The target was Immunity protein 50 from Pseudomonas.

Target sequence: MKFWNDFERSIFFNHVFTTPILIGKITLFSFNIDNNRSHINMEFDIPEIPDRPPEKWIAEGFNTCRIGLSCGGITDLIIKNLPTLDTFNMSVHKHENFFSVRAESAGSLIEFRTKYPSLSGPSVYMNDPDSACY

Starting minibinder sequence: MKFKAGENAEFDTLKDAINYVIENGLVEPLDEEELEEFQEIDDDTDEDIEFWDDGAIIHLDDNSDFFVPIVKIN

The two are predicted to dock like this:
């Protein structure tokens, strides 16, 4: 898969972004496993910013976009380290009967198979990297 | 005030337009909680809805937002 736009539940995403958005760099915010439901939920920031934001978002102000993946039917889960707020390179490959999801950083790996991936979000917030006034 | 849902359906109330969109699969499949929140939308809650030229954004609790093909018409 090439684009976040290609996932199930991407209708709202496709209306707030007017061009296709490539799957790639993410900053991982949360990773949740519900083993009883065979489910993984990931939340992360992408570097792209909505170019057609709702008025509510403009009024609140934002510089960061958060999305997620809701993944059912999980197999072959591998996790090596899981630091907070780390940057990963993500890829998703569609196979005949499942999707393979891989997020990799210099020191960490998250990899699994899912039958039912879907997009969550987008949402926006203000992240101030200079809040400490250097 | 009238609302157009999808291609040709018109309604006098927002609630009827929302129900039409749900019943005809013109929105993403909703879970039970999302469905309950959609069914509570009416003309008194239009602050949670933003109308665009080609549809509307519905802002649910927990920052869950949806696009629906509902427009205001005169």
């Amino acid at each position: 898969m090439k684009f976040w736009n290609d996932f199930e539940r991407s209708i709202f995403f496709n209306h707030v972004f007017t061009t296709p958005i490539l799957i790639g760099k993410i900053t991982l915010f949360s990773f949740n496993i519900d083993n009883n439901r065979s489910h993984i939920n990931m939340e992360f920031d992408i570097p792209e910013i909505p170019d057609r934001p709702p008025e509510k978002w403009i009024a609140e102000g934002f510089n960061t976009c958060r999305i997620g993946l809701s993944c059912g039917g999980i197999t072959d889960l591998i996790i090596k380290n899981l630091p907070t707020l780390d940057t990963f390179n993500m890829s998703v490959h569609k196979h005949e009967n499942f999707f393979s999801v891989r997020a990799e950083s210099a020191g960490s790996l998250i990899e699994f198979r899912t039958k039912y991936p879907s997009l969550s979000g987008p949402s926006v917030y203000m992240n101030d990297p200079d809040s400490a006034c250097y | 005030m009238k609302f157009k849902a999808g291609e040709n359906a018109e309604f006098d109330t927002l609630k009827d337009a929302i129900n039409y969109v749900i019943e005809n699969g013109l929105v993403e499949p909703l879970d039970e909680e999302e469905l309950e929140e959609f069914q509570e939308i009416d003309d008194d809650t239009d602050e949670d809805i933003e109308f665009w030229d080609d549809g509307a954004i519905i802002h649910l609790d927990d920052n869950s937002d949806f696009f629906v093909p509902i427009v205001k018409i005169n």

All structures here were computational predictions, and all outcomes were calculated from the modelled interface rather than measured.

The first mutant put tyrosine in place of the binder's Pro29 and threonine in place of Ile57, and its predicted interaction with the target weakened. Tyr29 kept proline's backbone hydrogen bond to the target's Arg9. Thr57 rested against the target's Phe12, as isoleucine had, and also reached Pro54, while the binder's Trp52 gained a contact with target Pro53. Threonine's hydroxyl may have been a poor match for its nonpolar neighbours, though the contacts did not show which mutation was responsible. The starting design remained the incumbent, the best so far and the base for further mutations.

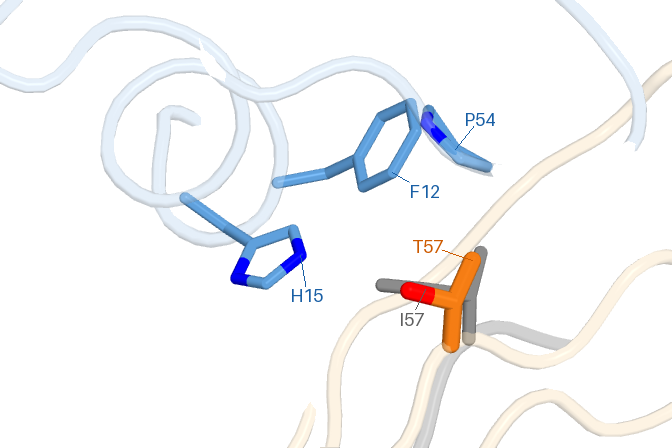
Threonine in place of Ile57 near target Phe12, His15 and Pro54, with the old side chain gray, the new one orange and the target's residues blue. Throughout, dashed lines are the polar contacts of just the one model drawn; the description keeps to bonds found in a majority of the models.

With glutamine in place of Asp54 and phenylalanine in place of Asp65, the binder was predicted to hold the target far more loosely. Asp54 had formed a salt bridge with the target's Arg52, and Asp65 had lain against its Phe12. Neutral glutamine cannot preserve a charge pair, and phenylalanine may have been too bulky, but no reliable binding position emerged in which to check either idea.

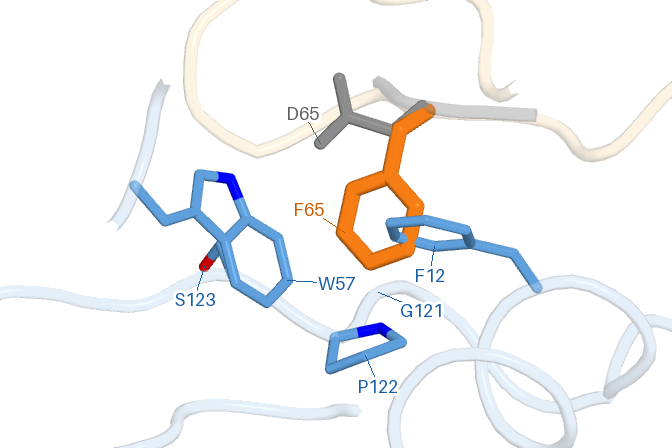
Phenylalanine in place of Asp65, overlaid on the incumbent's pose with target Phe12, Trp57, Gly121, Pro122 and Ser123.

Tyrosine in place of Glu34, together with isoleucine in place of Phe67, meant a large loss in predicted complex formation. In the incumbent, Glu34 paired with the positive charge of the target's Arg9, and Phe67 sat against Ile11 and His15 on a target helix. The mutant could not be placed with confidence. Losing the charge, the flat aromatic ring or both could have accounted for that.

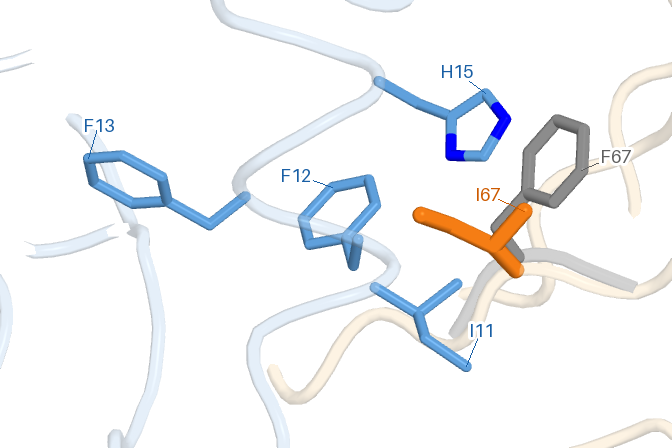
Isoleucine in place of Phe67, overlaid on the incumbent's pose with target Ile11, Phe12, Phe13 and His15.

Once serine stood in place of Thr45 and valine in place of Ile57, the modelled interaction strengthened. Position 45, in a binder loop, made no lasting target contact with either side chain. On the fourth strand, Ile57 had touched the target's Phe12, whereas Val57 touched both Phe12 and Pro54. Valine keeps isoleucine's nonpolar, strand-friendly branching with one carbon fewer, which may have let the surfaces fit more closely, although a contribution from serine could not be excluded. Both mutations were carried forward in the new incumbent.

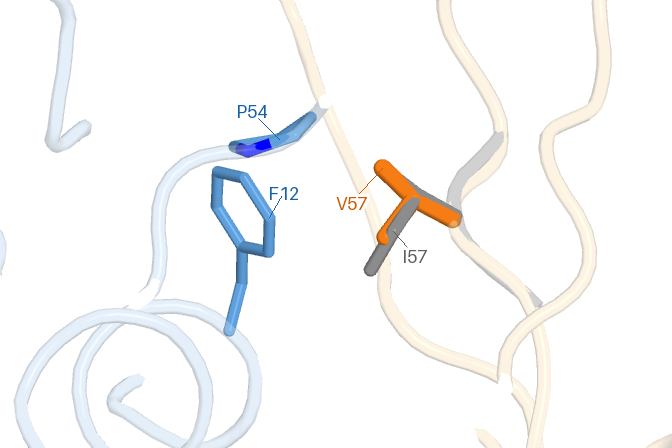
Valine in place of Ile57, beside target Phe12 and Pro54.

A mutant with methionine in place of Glu28 and arginine in place of His59 was expected to bind much more loosely than this incumbent. Glu28 had nestled against the target's Arg9 and Ile11 and hydrogen bonded to the backbone of Ser10 and Ile11. The binder now shifted, leaving Met28 against target Ser120. Arg59 kept histidine's contact with target Lys56, lost Pro54 and formed a salt bridge with Glu60. Elsewhere, the binder's Trp52 and Asp54 let go of target Arg52, and its Pro29 traded the hydrogen bond to Arg9 for simple packing. The new contacts apparently could not replace the old anchors.

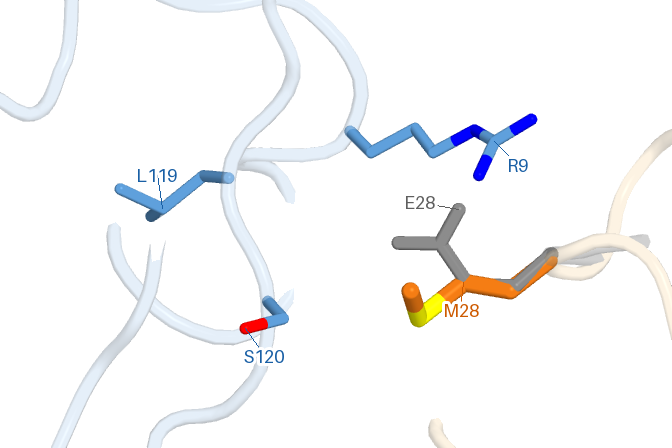
Methionine in place of Glu28 near target Arg9, Leu119 and Ser120, with the old binder overlaid on the new pose.

For tyrosine in place of Val57 and leucine in place of Phe67, the computed consequence was a steep loss of binding. Val57 had met the target's Phe12 and Pro54, while Phe67 in this incumbent covered Ile11, Phe12 and His15. The mutant had no dependable pose. Both mutations reshaped the surface facing Phe12, where tyrosine may have been too large and leucine an inadequate substitute for a ring.

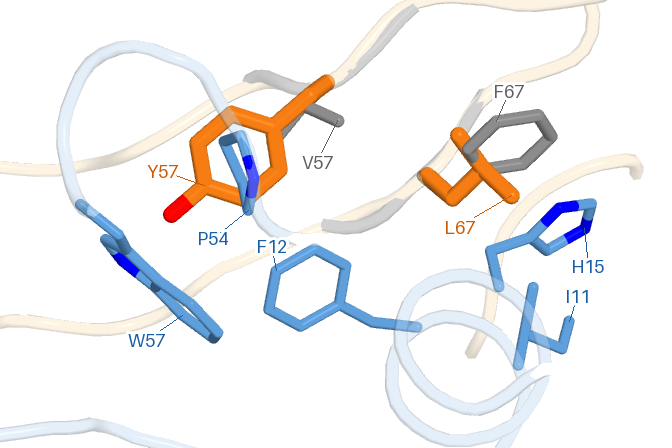
Leucine in place of Phe67 and tyrosine in place of Val57, overlaid on the incumbent's pose with target Ile11, Phe12, His15, Pro54 and Trp57.

When serine went in place of Glu28 and leucine in place of Glu50, the predicted interaction weakened sharply, leaving the binder's position uncertain. Both glutamates had hydrogen bonded to the target's backbone, Glu28 at Ser10 and Ile11, and Glu50 at Glu55. Leucine removed a potentially repulsive charge near Glu55, but its side chain cannot form hydrogen bonds, and serine was probably too short to stand in for Glu28.

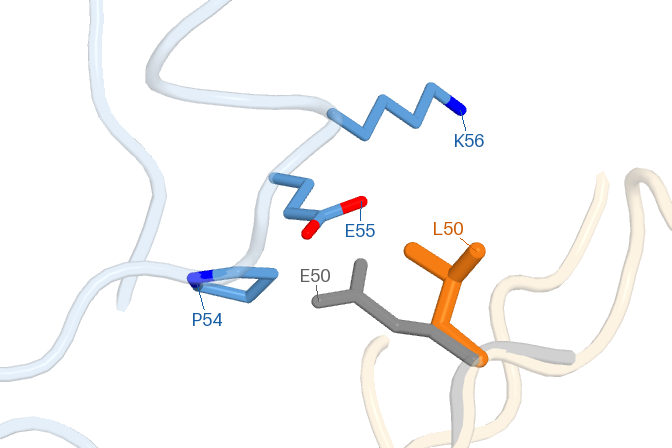
Leucine in place of Glu50, overlaid on the incumbent's pose with target Pro54, Glu55 and Lys56.

With glutamine in place of Asn19 and glutamate in place of Asp46, the binder was predicted to bind about as well as the incumbent. Each mutation lengthened a side chain by one carbon while keeping its chemistry. Neither position, one in the first helix and one in a loop, steadily touched the target before or after, which likely explained the indifference. Neither mutation was kept.

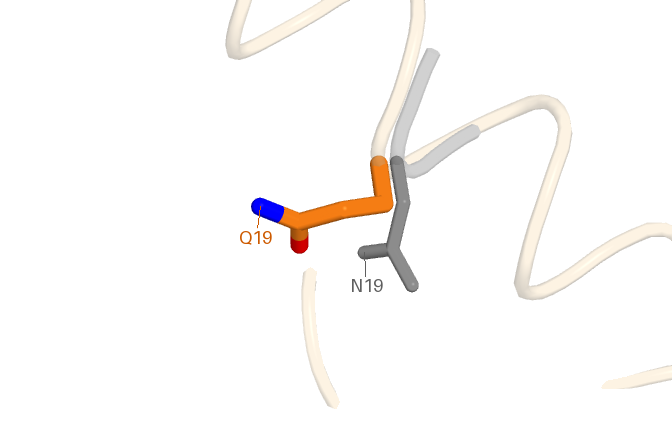
Glutamine in place of Asn19, with no target residue near enough to draw.

Histidine in place of Asp65 and tryptophan in place of Phe66 brought a loss in modelled complex formation. His65 kept the contact with target Phe12 and added Trp57 and Ser123. Trp66 leaned on the target's Arg9, where phenylalanine had only grazed Arg9 and Phe12. The binder's Glu28 and Glu50 even gained hydrogen bonds to the target's backbone, but its Trp52 lost touch with target His15. That loss may have mattered, though the contacts offered no clear explanation.

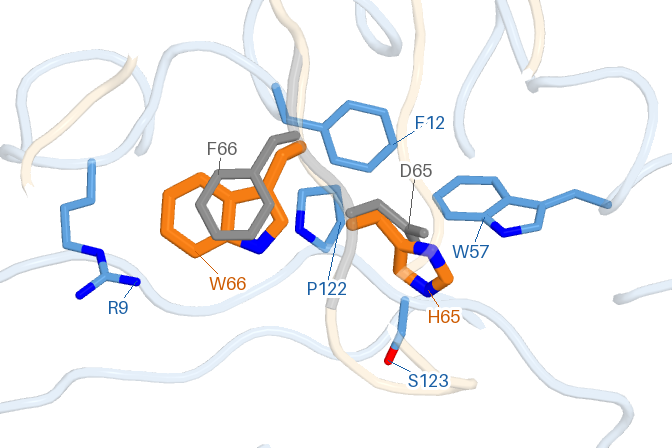
Histidine in place of Asp65 and tryptophan in place of Phe66, among target Arg9, Phe12, Trp57, Pro122 and Ser123.

After arginine was introduced in place of Glu28 and threonine in place of Asp65, the computed interaction became far weaker, with no trustworthy arrangement of the two proteins. A carboxylate like that of Glu28 suits backbone NH groups such as those of target Ser10 and Ile11. Arginine donates hydrogen bonds instead, and would bring positive charge near the target's Arg9. That seemed the likelier problem, though threonine could also have disturbed the contact with target Phe12.

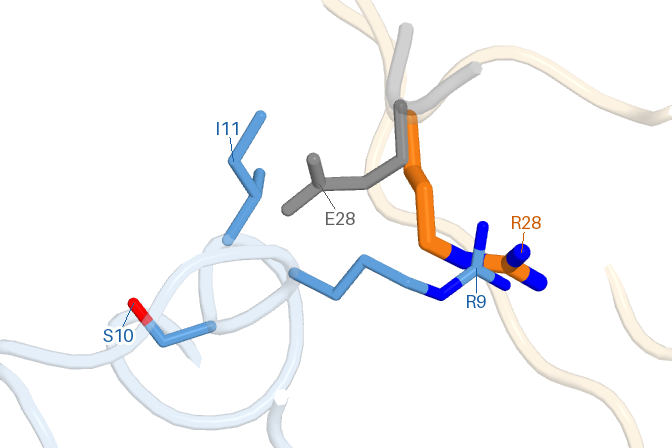
Arginine in place of Glu28, overlaid on the incumbent's pose with target Arg9, Ser10 and Ile11.

The mutant carrying glutamine in place of Asn19 and asparagine in place of Asp65 was expected to hold the target much as the incumbent did. Position 19 again stayed clear of the interface, and Asn65 lay against target Phe12 just as aspartate had. Because the two side chains are nearly the same shape, this suggested that position 65 did not need a negative charge. The incumbent stayed unchanged.

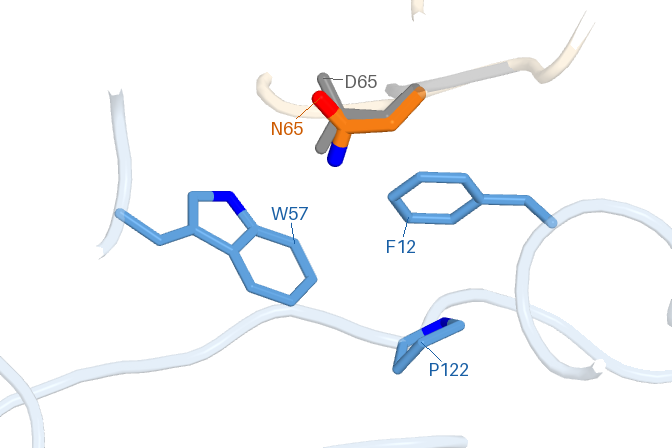
Asparagine in place of Asp65, beside target Phe12, Trp57 and Pro122.

Putting tryptophan in place of Phe66 and valine in place of Phe67 came at a heavy cost to predicted binding, and no convincing pose remained. Phe66 had only brushed the target, whereas Phe67 had spread across its Ile11, Phe12 and His15. Trp66 had already appeared in a mutant that kept its pose, so suspicion fell mainly on valine, probably too small to cover that patch.

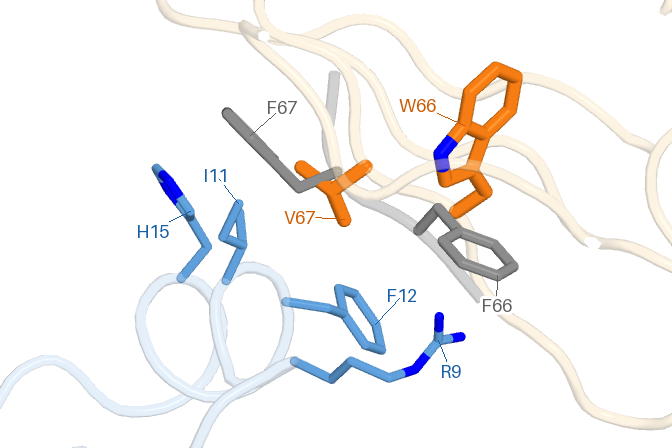
Valine in place of Phe67 and tryptophan in place of Phe66, overlaid on the incumbent's pose with target Arg9, Ile11, Phe12 and His15.

Once aspartate was in place of Glu50 and glutamine in place of Phe67, the modelled interaction weakened greatly. The new contacts could not be read reliably. Glu50 had lain along the target's Pro54 and Glu55, and the shorter aspartate may have missed its hydrogen bond to the Glu55 backbone. Glutamine, meanwhile, offered a polar amide to the greasy side chains of target Ile11 and Phe12.

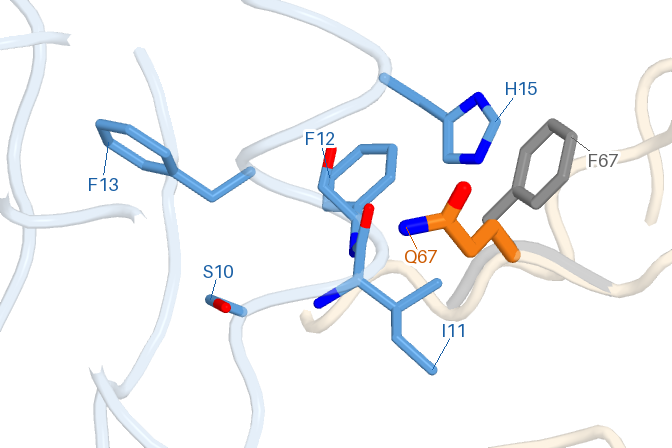
Glutamine in place of Phe67, overlaid on the incumbent's pose with target Ser10, Ile11, Phe12, Phe13 and His15.

Given aspartate in place of His59 and tyrosine in place of Phe67, the binder was predicted to grip far more loosely and had no well-defined position. His59 had rested on the target's Pro54 and Lys56. Aspartate might attract that lysine, but it lacks histidine's ring for packing. Tyrosine kept the ring at position 67 while adding a hydroxyl that may have been hard to accommodate against the target helix. Either mutation could have done the damage.

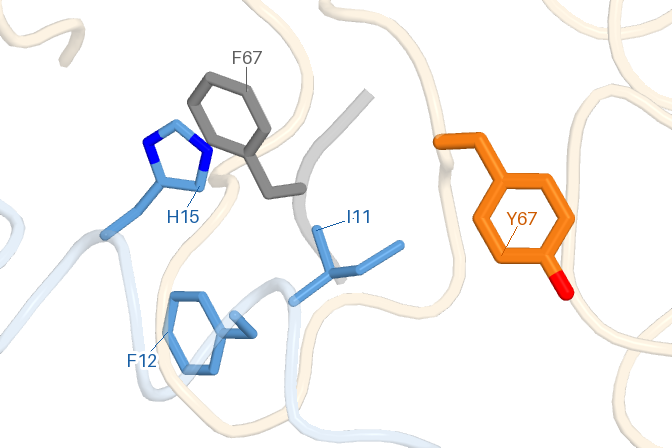
Tyrosine in place of Phe67, overlaid on the incumbent's pose with target Ile11, Phe12 and His15.

The computed result of valine in place of Glu28 and aspartate in place of Glu50 was a large loss in complex formation. No credible pose was found, so the only clues came from the incumbent. Valine's side chain could not reproduce the hydrogen bonds to target Ser10 and Ile11, and aspartate had less reach toward Glu55. The binder may therefore have lost its hold on both stretches of target backbone.

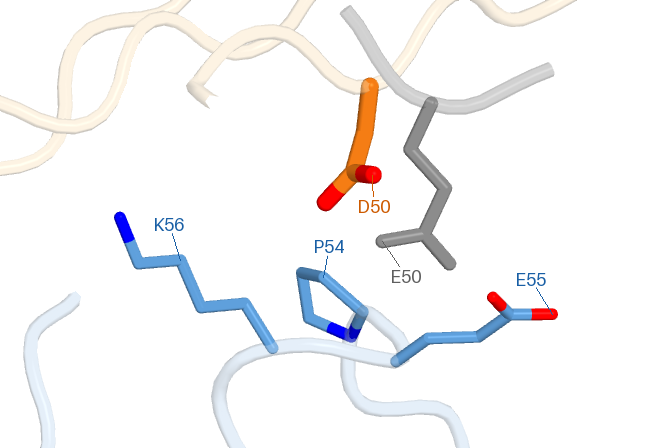
Aspartate in place of Glu50, with target Pro54, Glu55 and Lys56.

When alanine was put in place of Glu28 and isoleucine in place of Pro29, the predicted interaction weakened severely. Ala28 merely skimmed the target's Arg9, with none of glutamate's hydrogen bonds, and Ile29 lost proline's backbone bond to that arginine. The binder's Trp52 and Asp54 also parted from target Arg52. New hydrogen bonds from Glu50 to the target's Lys56 backbone and from Asp65 to its Trp57 did not compensate. Releasing this binder loop seemed to unsettle other parts of the interface too.

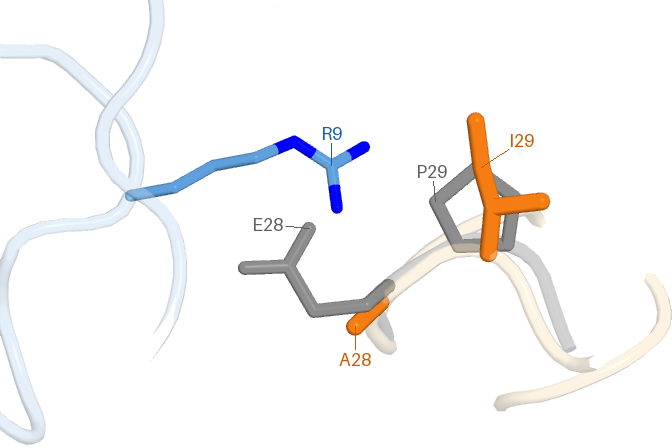
Alanine in place of Glu28 and isoleucine in place of Pro29 near target Arg9, with the old binder overlaid on the new pose.

With glutamate in place of Asp54 and histidine in place of Phe67, the mutant was expected to bind much less tightly, and its placement was unresolved. Glutamate preserved the charge that had paired with the target's Arg52, although its extra length could have spoiled the geometry. Histidine is smaller and more polar than phenylalanine, and plausibly made a poorer cover for target Ile11, Phe12 and His15.

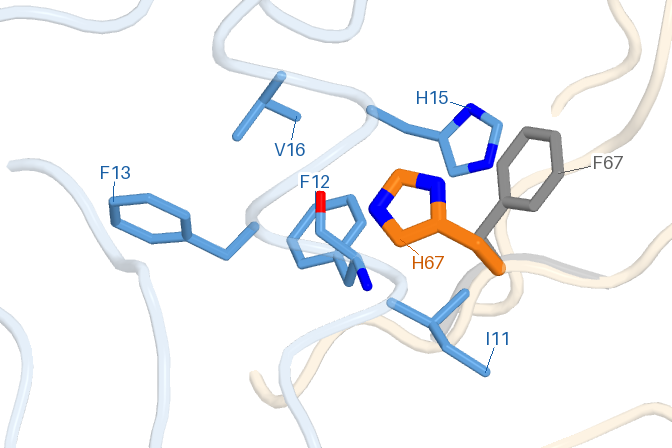
Histidine in place of Phe67, overlaid on the incumbent's pose with target Ile11, Phe12, Phe13, His15 and Val16.

Aspartate in place of Glu23 and lysine in place of Pro29 produced a gain in predicted complex formation. Position 23, in the first helix, had no persistent target contact in either form, and Lys29 made the same backbone hydrogen bond to target Arg9 as proline. The contacts thus did not explain the gain. Removing proline's rigid ring might have relaxed the loop carrying Glu28, or a positive charge might have suited this very acidic binder, but neither mutation was tested alone. Both were kept.

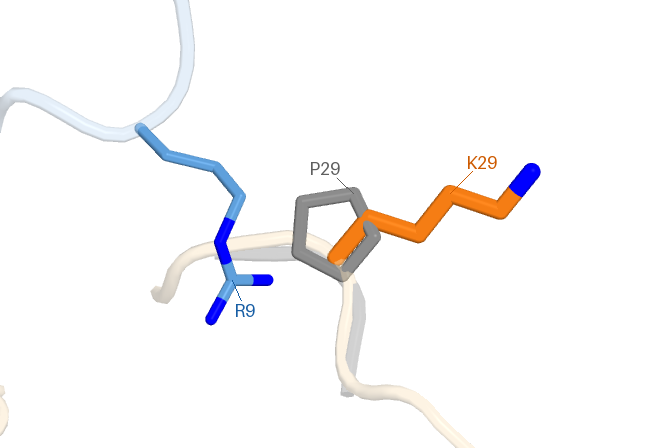
Lysine in place of Pro29, beside target Arg9.

That mutant was the best design overall, with better predicted binding than the start. It carried aspartate in place of Glu23, lysine in place of Pro29, serine in place of Thr45 and valine in place of Ile57. Its confidently modelled interface retained the original anchors and also showed a salt bridge from the binder's Asp53 to target Arg52.

Final sequence: MKFKAGENAEFDTLKDAINYVIDNGLVEKLDEEELEEFQEIDDDSDEDIEFWDDGAVIHLDDNSDFFVPIVKIN

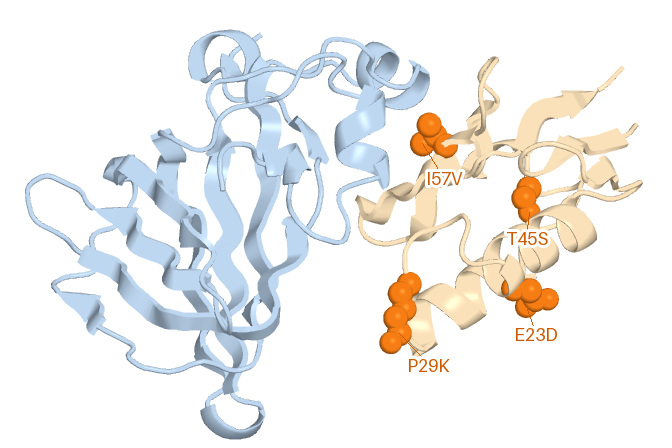
The whole final complex, with the target pale blue, the binder pale orange and the side chains that differ from the start as orange spheres.

Taken together, the predictions favored a binder with a close nonpolar fit to the target's Ile11, Phe12, His15 and Pro54. That meant phenylalanine at binder position 67, tryptophan at 52 (never varied), a compact valine at 57 and histidine at 59. Around that patch, they favored glutamates at 28 and 50 to hydrogen bond with the target's backbone, a backbone at 29 placed to meet target Arg9, and acidic residues at 34, 53 and 54 to pair with target Arg9 and Arg52. Position 65 accepted aspartate or asparagine.

Because mutations came in pairs, the firmest warnings were the repeated ones: every mutant that replaced Glu28 or Phe67 was predicted to bind far worse, even with another ring at 67. More tentatively, the predictions argued against shortening Glu50, altering Glu34, Asp54 or His59, putting a polar or bulky side chain at 57, and adding bulk at 65 and 66. They favored keeping the existing anchors over gaining new contacts at their expense.